Student: Which surface of the target, a bacterial ferric uptake regulation protein, does this antibody Fv cover?

The target sequence: MESQNVKDTVRQIFTEYLNTNGHRKTPERYAILDTIYSIDGHFDIDTLYSLMADQENFRVSRATLYNTIILLINARLIIKHQFGNSSQYEKSYNRDTHHHQICTQCGQVIEFQNEELQHAIENTKLSRFNLTHYSLYMYGLCSKCDRANKRKKKNNNHKKEK

The starting design: VH: EVQLVESGGGLVQPGGSLRLSCAASGFTVYDNAVHWVRQAPGKGLEWVASILAFFGLTYYADSVKGRFTISADTSKNTAYLQMNSLRAEDTAVYYCAREKDDTLDYWGQGTLVTVSS VL: DIQMTQSPSSLSASVGDRVTITCRASQRVYSDNLLAWYQQKPGKAPKLLIYSASSLESGVPSRFSGSRSGTDFTLTISSLQPEDFATYYCQQEDDSATLTFGQGTKVEIK

This is the structural model for those sequences.
Amino acid sequence: MESQNVKDTVRQIFTEYLNTNGHRKTPERYAILDTIYSIDGHFDIDTLYSLMADQENFRVSRATLYNTIILLINARLIIKHQFGNSSQYEKSYNRDTHHHQICTQCGQVIEFQNEELQHAIENTKLSRFNLTHYSLYMYGLCSKCDRANKRKKKNNNHKKEK
Amino acid sequence: EVQLVESGGGLVQPGGSLRLSCAASGFTVYDNAVHWVRQAPGKGLEWVASILAFFGLTYYADSVKGRFTISADTSKNTAYLQMNSLRAEDTAVYYCAREKDDTLDYWGQGTLVTVSS
Amino acid sequence: DIQMTQSPSSLSASVGDRVTITCRASQRVYSDNLLAWYQQKPGKAPKLLIYSASSLESGVPSRFSGSRSGTDFTLTISSLQPEDFATYYCQQEDDSATLTFGQGTKVEIK
Repeated sequence: MESQNVKDTVRQIFTEYLNTNGHRKTPERYAILDTIYSIDGHFDIDTLYSLMADQENFRVSRATLYNTIILLINARLIIKHQFGNSSQYEKSYNRDTHHHQICTQCGQVIEFQNEELQHAIENTKLSRFNLTHYSLYMYGLCSKCDRANKRKKKNNNHKKEK
Repeated sequence: EVQLVESGGGLVQPGGSLRLSCAASGFTVYDNAVHWVRQAPGKGLEWVASILAFFGLTYYADSVKGRFTISADTSKNTAYLQMNSLRAEDTAVYYCAREKDDTLDYWGQGTLVTVSS
Repeated sequence: DIQMTQSPSSLSASVGDRVTITCRASQRVYSDNLLAWYQQKPGKAPKLLIYSASSLESGVPSRFSGSRSGTDFTLTISSLQPEDFATYYCQQEDDSATLTFGQGTKVEIK
């Protein structure tokens, strides 16, 4: 549930990016941007394509979609996440989330905030480098998968005791 | 300034191999799709292959599938077309072209490939 | 696969003539931004004229125009000039970034 002020602002940012970099301003590109900024969380290319294909009275090609994703990443309006073997994307304006925990069994991604961790990372001295942003990925088991594994182990032990 | 420079063309016997290079400047091969388009003598334009390096995607015309391989070295900002099992009908001028905004707005000068005994 | 059938394959015309070249797509295209027209002179690489079916590329004279009616796309030269004698190709990019060119239309001096 994105406010209309954010959508207006990202359209303006995208327009300035397209103008500055000599790109054409097409209705398809803005429709893609608007659709992305209506998604809470992350998405992959196939999910975005399906959402665009299901929209009434408007459809874009995959070629247009791929090309627009590159522009949006370069305009810093979306960010690419690499969750293991899965490439996913997320809107990044006013929501630059740096920390992710990823379940290695079910693939669940949970975003979290930790001010002490953020300060430690941002205050790290880097050689000949101005840090602008970062992403953190922590891999493990979510509570549901961990509990399921423990239940499975407990049931197997019960059978053996008999 | 945007430039594409093809190289690697020449005379080759049927069944032979050749690797074409497309050196790009003024844009990145990583962010821009690159296409190979060929033109046989006195004939029209025929699309051959495409690479979308950002996504790791490659596409081929049916006439070259299994024989040609498009690739890119983003550190050298160069695309390649490896052509194997060449046939006489592969004789053509080979152009590389940048795709921007869904059109081929810049083309190289072309490199001639001749497949003849 | 979208196939482009371009007509005529050649034509003869005089300076000042109105010239019309047609491309027909074998199936519906997604949007006009996937259709382009190119001009090629002998020994040269093609040059983009029209993008998105009807939009003029920067630096292209206003005598060139493009239009669409259903699956039919038209390139028009309103008053042919000596530098316009060339071969013209339509081109469509399909959903998966594969390209299809028309077979070309050669415009010759009458």

Tutor: Mainly a helix bearing Tyr66, Asn67 and Ile70, the loop leading into it, and a basic patch around Arg24 and Arg29. Binder residues carry H: or L: for heavy or light chain, numbered sequentially along each; unprefixed residues are the target's. All structures and binding outcomes here are predictions from modeled complexes, not measurements.

Student: What does H:F55I + H:E99L do? H:Phe55 rests on Tyr66, Ile69 and Ile70, and H:Glu99 hydrogen-bonds to Asn67.

Tutor: It brings a large predicted loss, with no reliable placement on the target. Leucine cannot make that hydrogen bond and isoleucine lacks the broad ring, so either could be responsible.

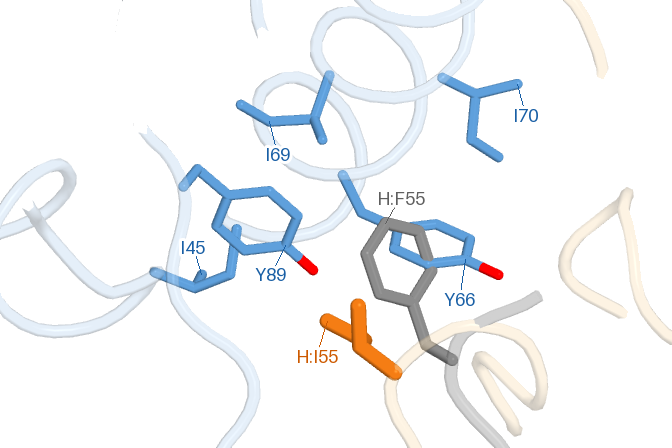
H:F55I near Tyr66, Ile69 and Ile70, with the old side chain gray, the new one orange and target residues blue. Throughout, dashed lines are the polar contacts of just the one model drawn; the discussion ignores those that don't recur across predictions.

Student: And L:S96D? That serine has no stable contact with the target.

Tutor: It is predicted to boost binding and is carried forward. The aspartate makes no stable contact either, but neighboring L:Asp95 gains a backbone-to-backbone hydrogen bond with Arg62, so the loop may sit better.

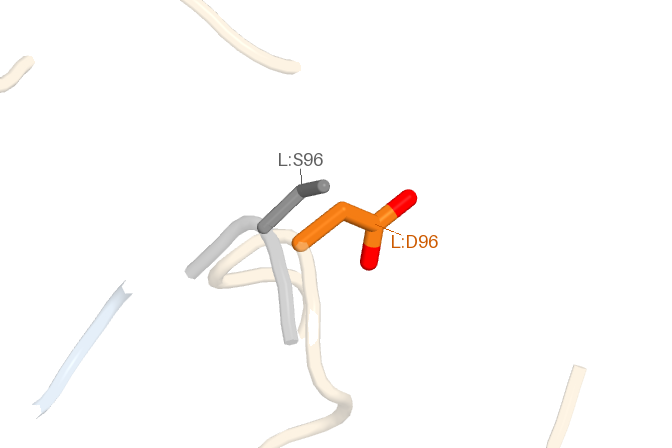
L:S96D, with no target residue near enough to draw.

Student: How about H:F54Q + H:D101Q? H:Phe54 lies against Ile70, Ile73 and Lys80; H:Asp101 hydrogen-bonds to His23 and Arg24 and forms a salt bridge with Arg29.

Tutor: Predicted binding falls far below that of the best design so far, and no convincing complex emerges. Losing both a hydrophobic ring and a paired charge probably costs too much, though their shares are unknown.

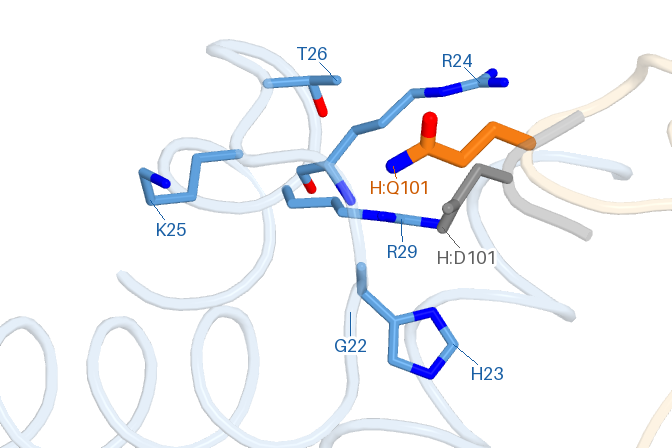
H:D101Q, overlaid on the earlier design's pose, near His23, Arg24 and Arg29.

Student: What about H:L57Y + L:D95F? H:Leu57 touches Tyr66, while L:Asp95 hydrogen-bonds to Tyr49 and the Arg62 backbone.

Tutor: The pair is predicted to diminish binding sharply, leaving the pose uncertain. Tyrosine may crowd its site, and phenylalanine cannot replace the aspartate's side-chain hydrogen bonds.

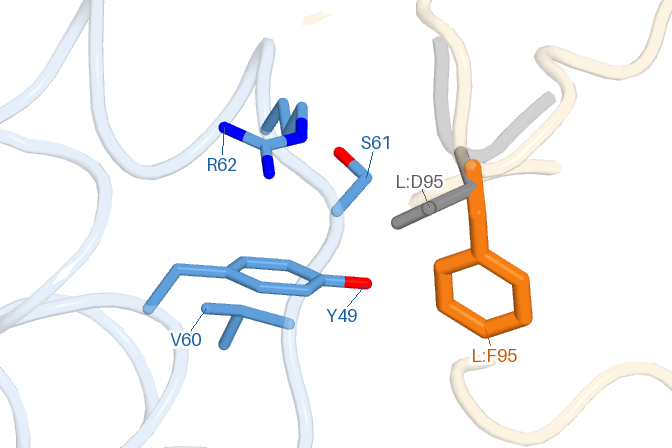
L:D95F near Tyr49, Ser61 and Arg62.

Student: Suppose H:F54W + H:F55I replaces both phenylalanines on the patch around Ile70?

Tutor: That gives a large predicted loss and no dependable pose. Both replacements are hydrophobic, which suggests that shape matters here too.

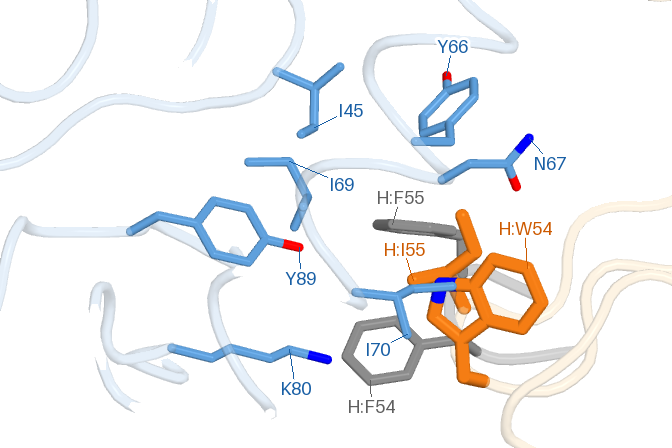
H:F54W + H:F55I, overlaid on the earlier design's pose, near Tyr66, Ile69, Ile70 and Lys80.

Student: And L:Y30F + L:A97P? L:Tyr30 hydrogen-bonds to Arg59 and lies against it and Ser61; L:Ala97 touches Ala63.

Tutor: A predicted gain makes this mutant the best design so far. L:Phe30 gives up the hydrogen bond but adds contact with Val60, and L:Pro97 reaches Tyr66 as well as Ala63. Extra nonpolar contact may explain it, and proline may also stiffen the loop.

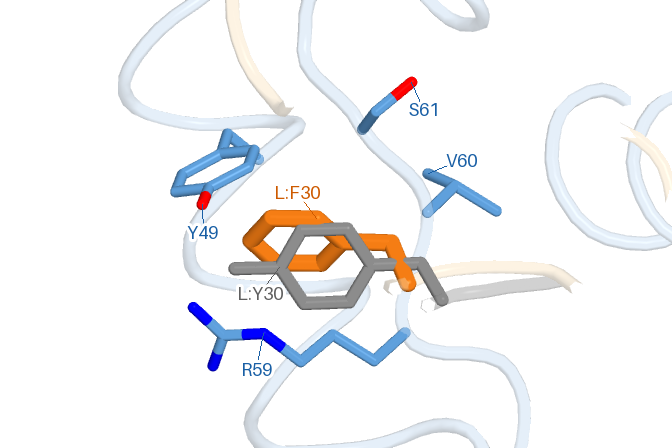
L:Y30F beside Arg59, Val60 and Ser61.

Student: What if L:P97S replaces that proline against Ala63 and Tyr66?

Tutor: It is predicted to diminish binding. Serine only grazes Ala63 and loses Tyr66, and new hydrogen bonds elsewhere, to Thr64 and Asn74, apparently don't compensate. This suggests proline itself contributes.

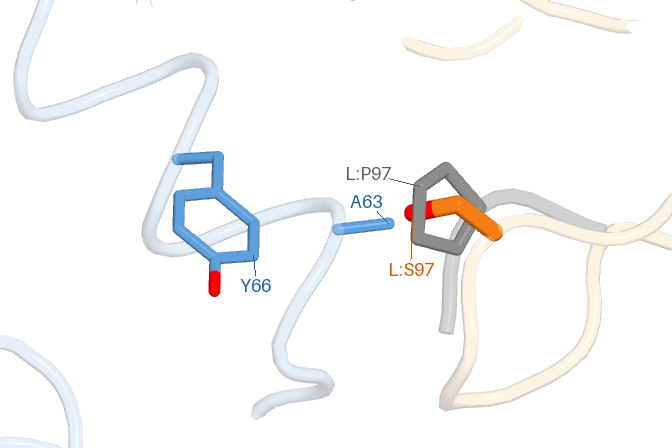
L:P97S near Ala63 and Tyr66.

Student: How does H:D31N + L:D95E fare? H:Asp31 touches Ile70, and L:Asp95 now hydrogen-bonds to Tyr49 and the backbones of Arg62 and Ala63.

Tutor: The result is a predicted loss. H:Asn31 still touches Ile70. L:Glu95 gains a salt bridge with Arg62 but drops one hydrogen bond to its backbone, and L:Phe30 loses Val60. The longer side chain may disturb the fit, though the asparagine could also matter.

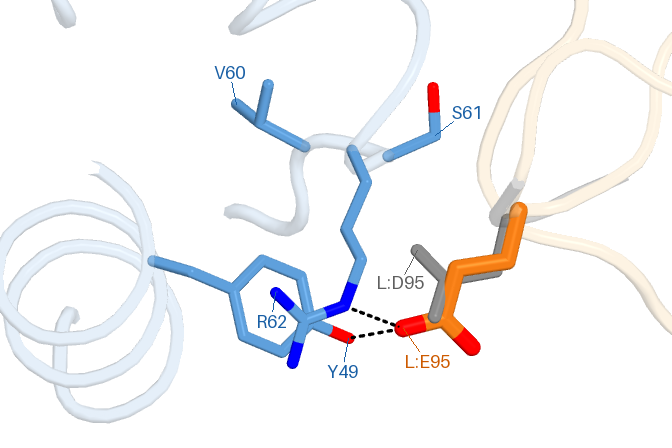
L:D95E near Tyr49, Val60 and Arg62.

Student: And L:F30E + L:D96L? L:Phe30 covers Arg59, Val60 and Ser61, while L:Asp96 just brushes Arg62 and Ala63.

Tutor: Binding is predicted to weaken. L:Leu96 settles against Arg62 and L:Asp95 picks up Ser61, but L:Glu30 scarcely reaches Arg59. Losing the ring's coverage is a plausible cause, although both positions change.

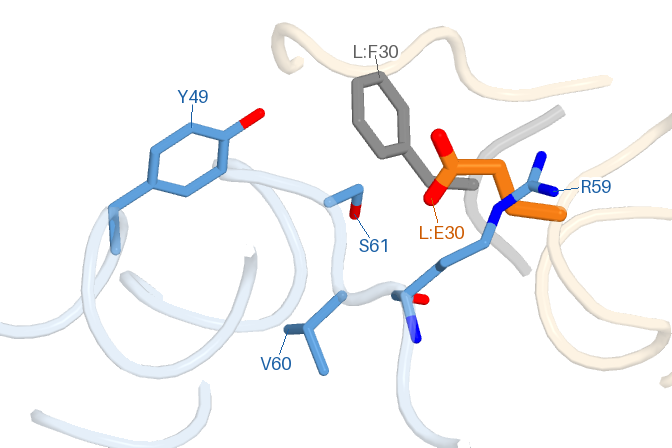
L:F30E near Arg59, Val60 and Ser61.

Student: What of L:T98V, where threonine makes no lasting target contact?

Tutor: Predicted binding is essentially unchanged, so threonine stays. The similarly sized valine makes no lasting contact either.

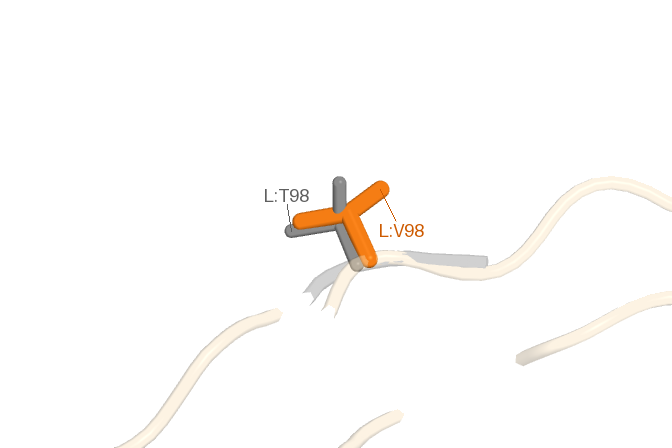
L:T98V, with no target residue within drawing range.

Student: What happens with H:L57E + L:E93A? H:Leu57 sits against Tyr66, and L:Glu93 against Ala63.

Tutor: A large predicted loss follows. H:Glu57 still meets Tyr66, but a charge may suit that ring less well than leucine does. L:Ala93 loses Ala63, and H:Asp101 stops packing against His23. Neither mutation can be singled out.

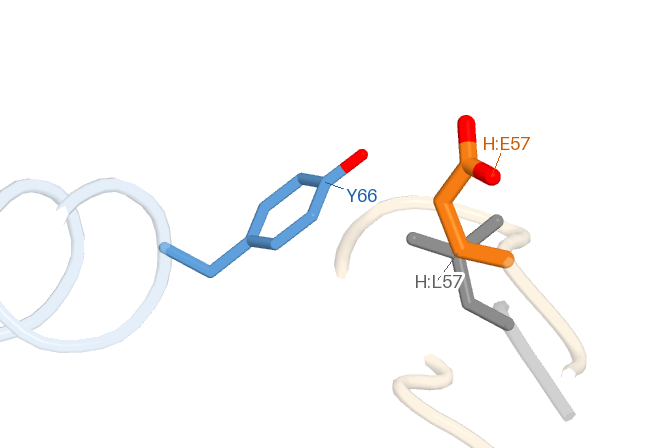
H:L57E beside Tyr66.

Student: And H:F54W + L:E57G? H:Phe54 contacts Ile70, Ile73 and Lys80, and L:Glu57 has a salt bridge with Arg24.

Tutor: Together they are predicted to diminish binding greatly. Tryptophan keeps both isoleucines but loses Lys80, and glycine removes the salt bridge. Either may contribute.

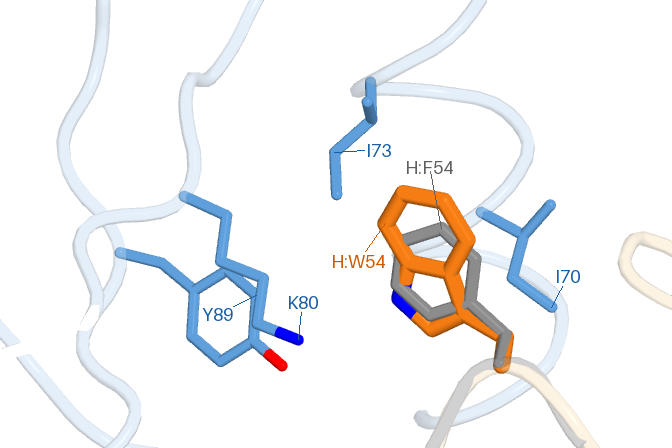
H:F54W near Ile70, Ile73 and Lys80.

Student: What about H:F54V alone, at that same three-residue patch?

Tutor: This single mutation causes a large predicted loss. Valine keeps Ile70 but loses Ile73, despite a new backbone hydrogen bond to Lys80 and H:Phe55 reaching Ile45. Phenylalanine's size and shape seem to suit this spot, consistent with the glutamine and tryptophan mutants.

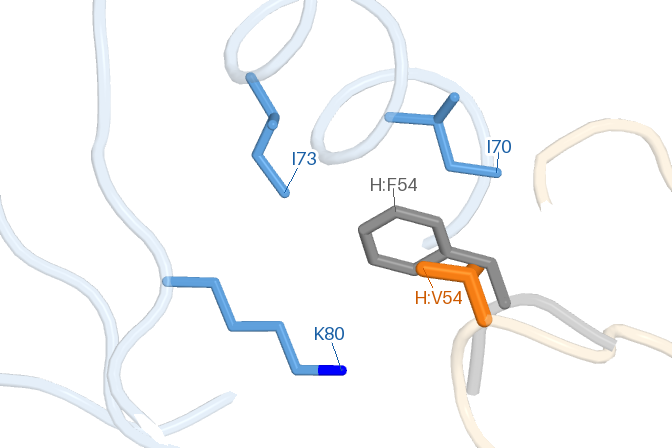
H:F54V near Ile70, Ile73 and Lys80.

Student: And H:K100E + L:L34Q? H:Lys100 touches His23 and hydrogen-bonds to the Gly22 backbone; L:Leu34 hardly reaches Ser61 and Thr64.

Tutor: This mutant shows a predicted gain and is kept. H:Glu100 hydrogen-bonds to His23 and L:Gln34 to Ser61, while H:Asp102 and L:Asn33 gain hydrogen bonds to Thr64. An acid may suit the basic patch, and glutamine the polar loop, but the credit can't be divided.

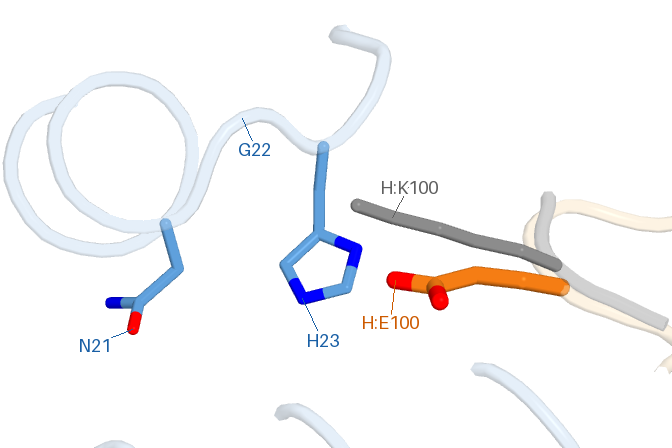
H:K100E near Gly22 and His23.

Student: Which design is best overall?

Tutor: That one, combining H:K100E + L:Y30F + L:L34Q + L:S96D + L:A97P. It has a confidently modeled interface and a large predicted gain over the start.

Its sequence: VH: EVQLVESGGGLVQPGGSLRLSCAASGFTVYDNAVHWVRQAPGKGLEWVASILAFFGLTYYADSVKGRFTISADTSKNTAYLQMNSLRAEDTAVYYCAREEDDTLDYWGQGTLVTVSS VL: DIQMTQSPSSLSASVGDRVTITCRASQRVFSDNQLAWYQQKPGKAPKLLIYSASSLESGVPSRFSGSRSGTDFTLTISSLQPEDFATYYCQQEDDDPTLTFGQGTKVEIK

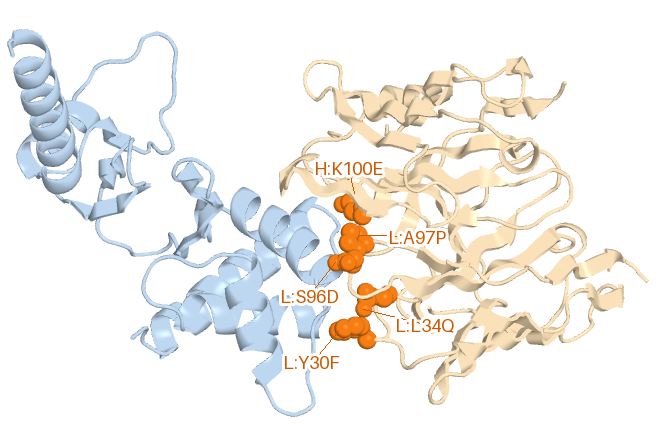
The final complex, with the target pale blue, the binder pale orange and side chains that differ from the start as orange spheres.

Student: So what does this target want from a binder?

Tutor: The predictions favor H:Phe54, H:Phe55 and H:Leu57 on the hydrophobic patch of Tyr66, Ile69, Ile70 and Ile73, with L:Pro97 against Ala63 and Tyr66. They favor acids at H:100 and H:101 facing His23, Arg24 and Arg29, and hydrogen-bonding partners for Asn67 and Thr64, such as H:Glu99 and H:Asp102. Along the loop from Arg59 to Arg62, they favor L:Phe30, polar L:Gln34 and the short acid L:Asp95, with L:Asp96 beside it.

They argue against shrinking H:Phe54 or swapping L:Pro97 for serine. Reshaping the other hydrophobic contacts or removing interface acids also looks unfavorable, though that evidence comes from paired mutations.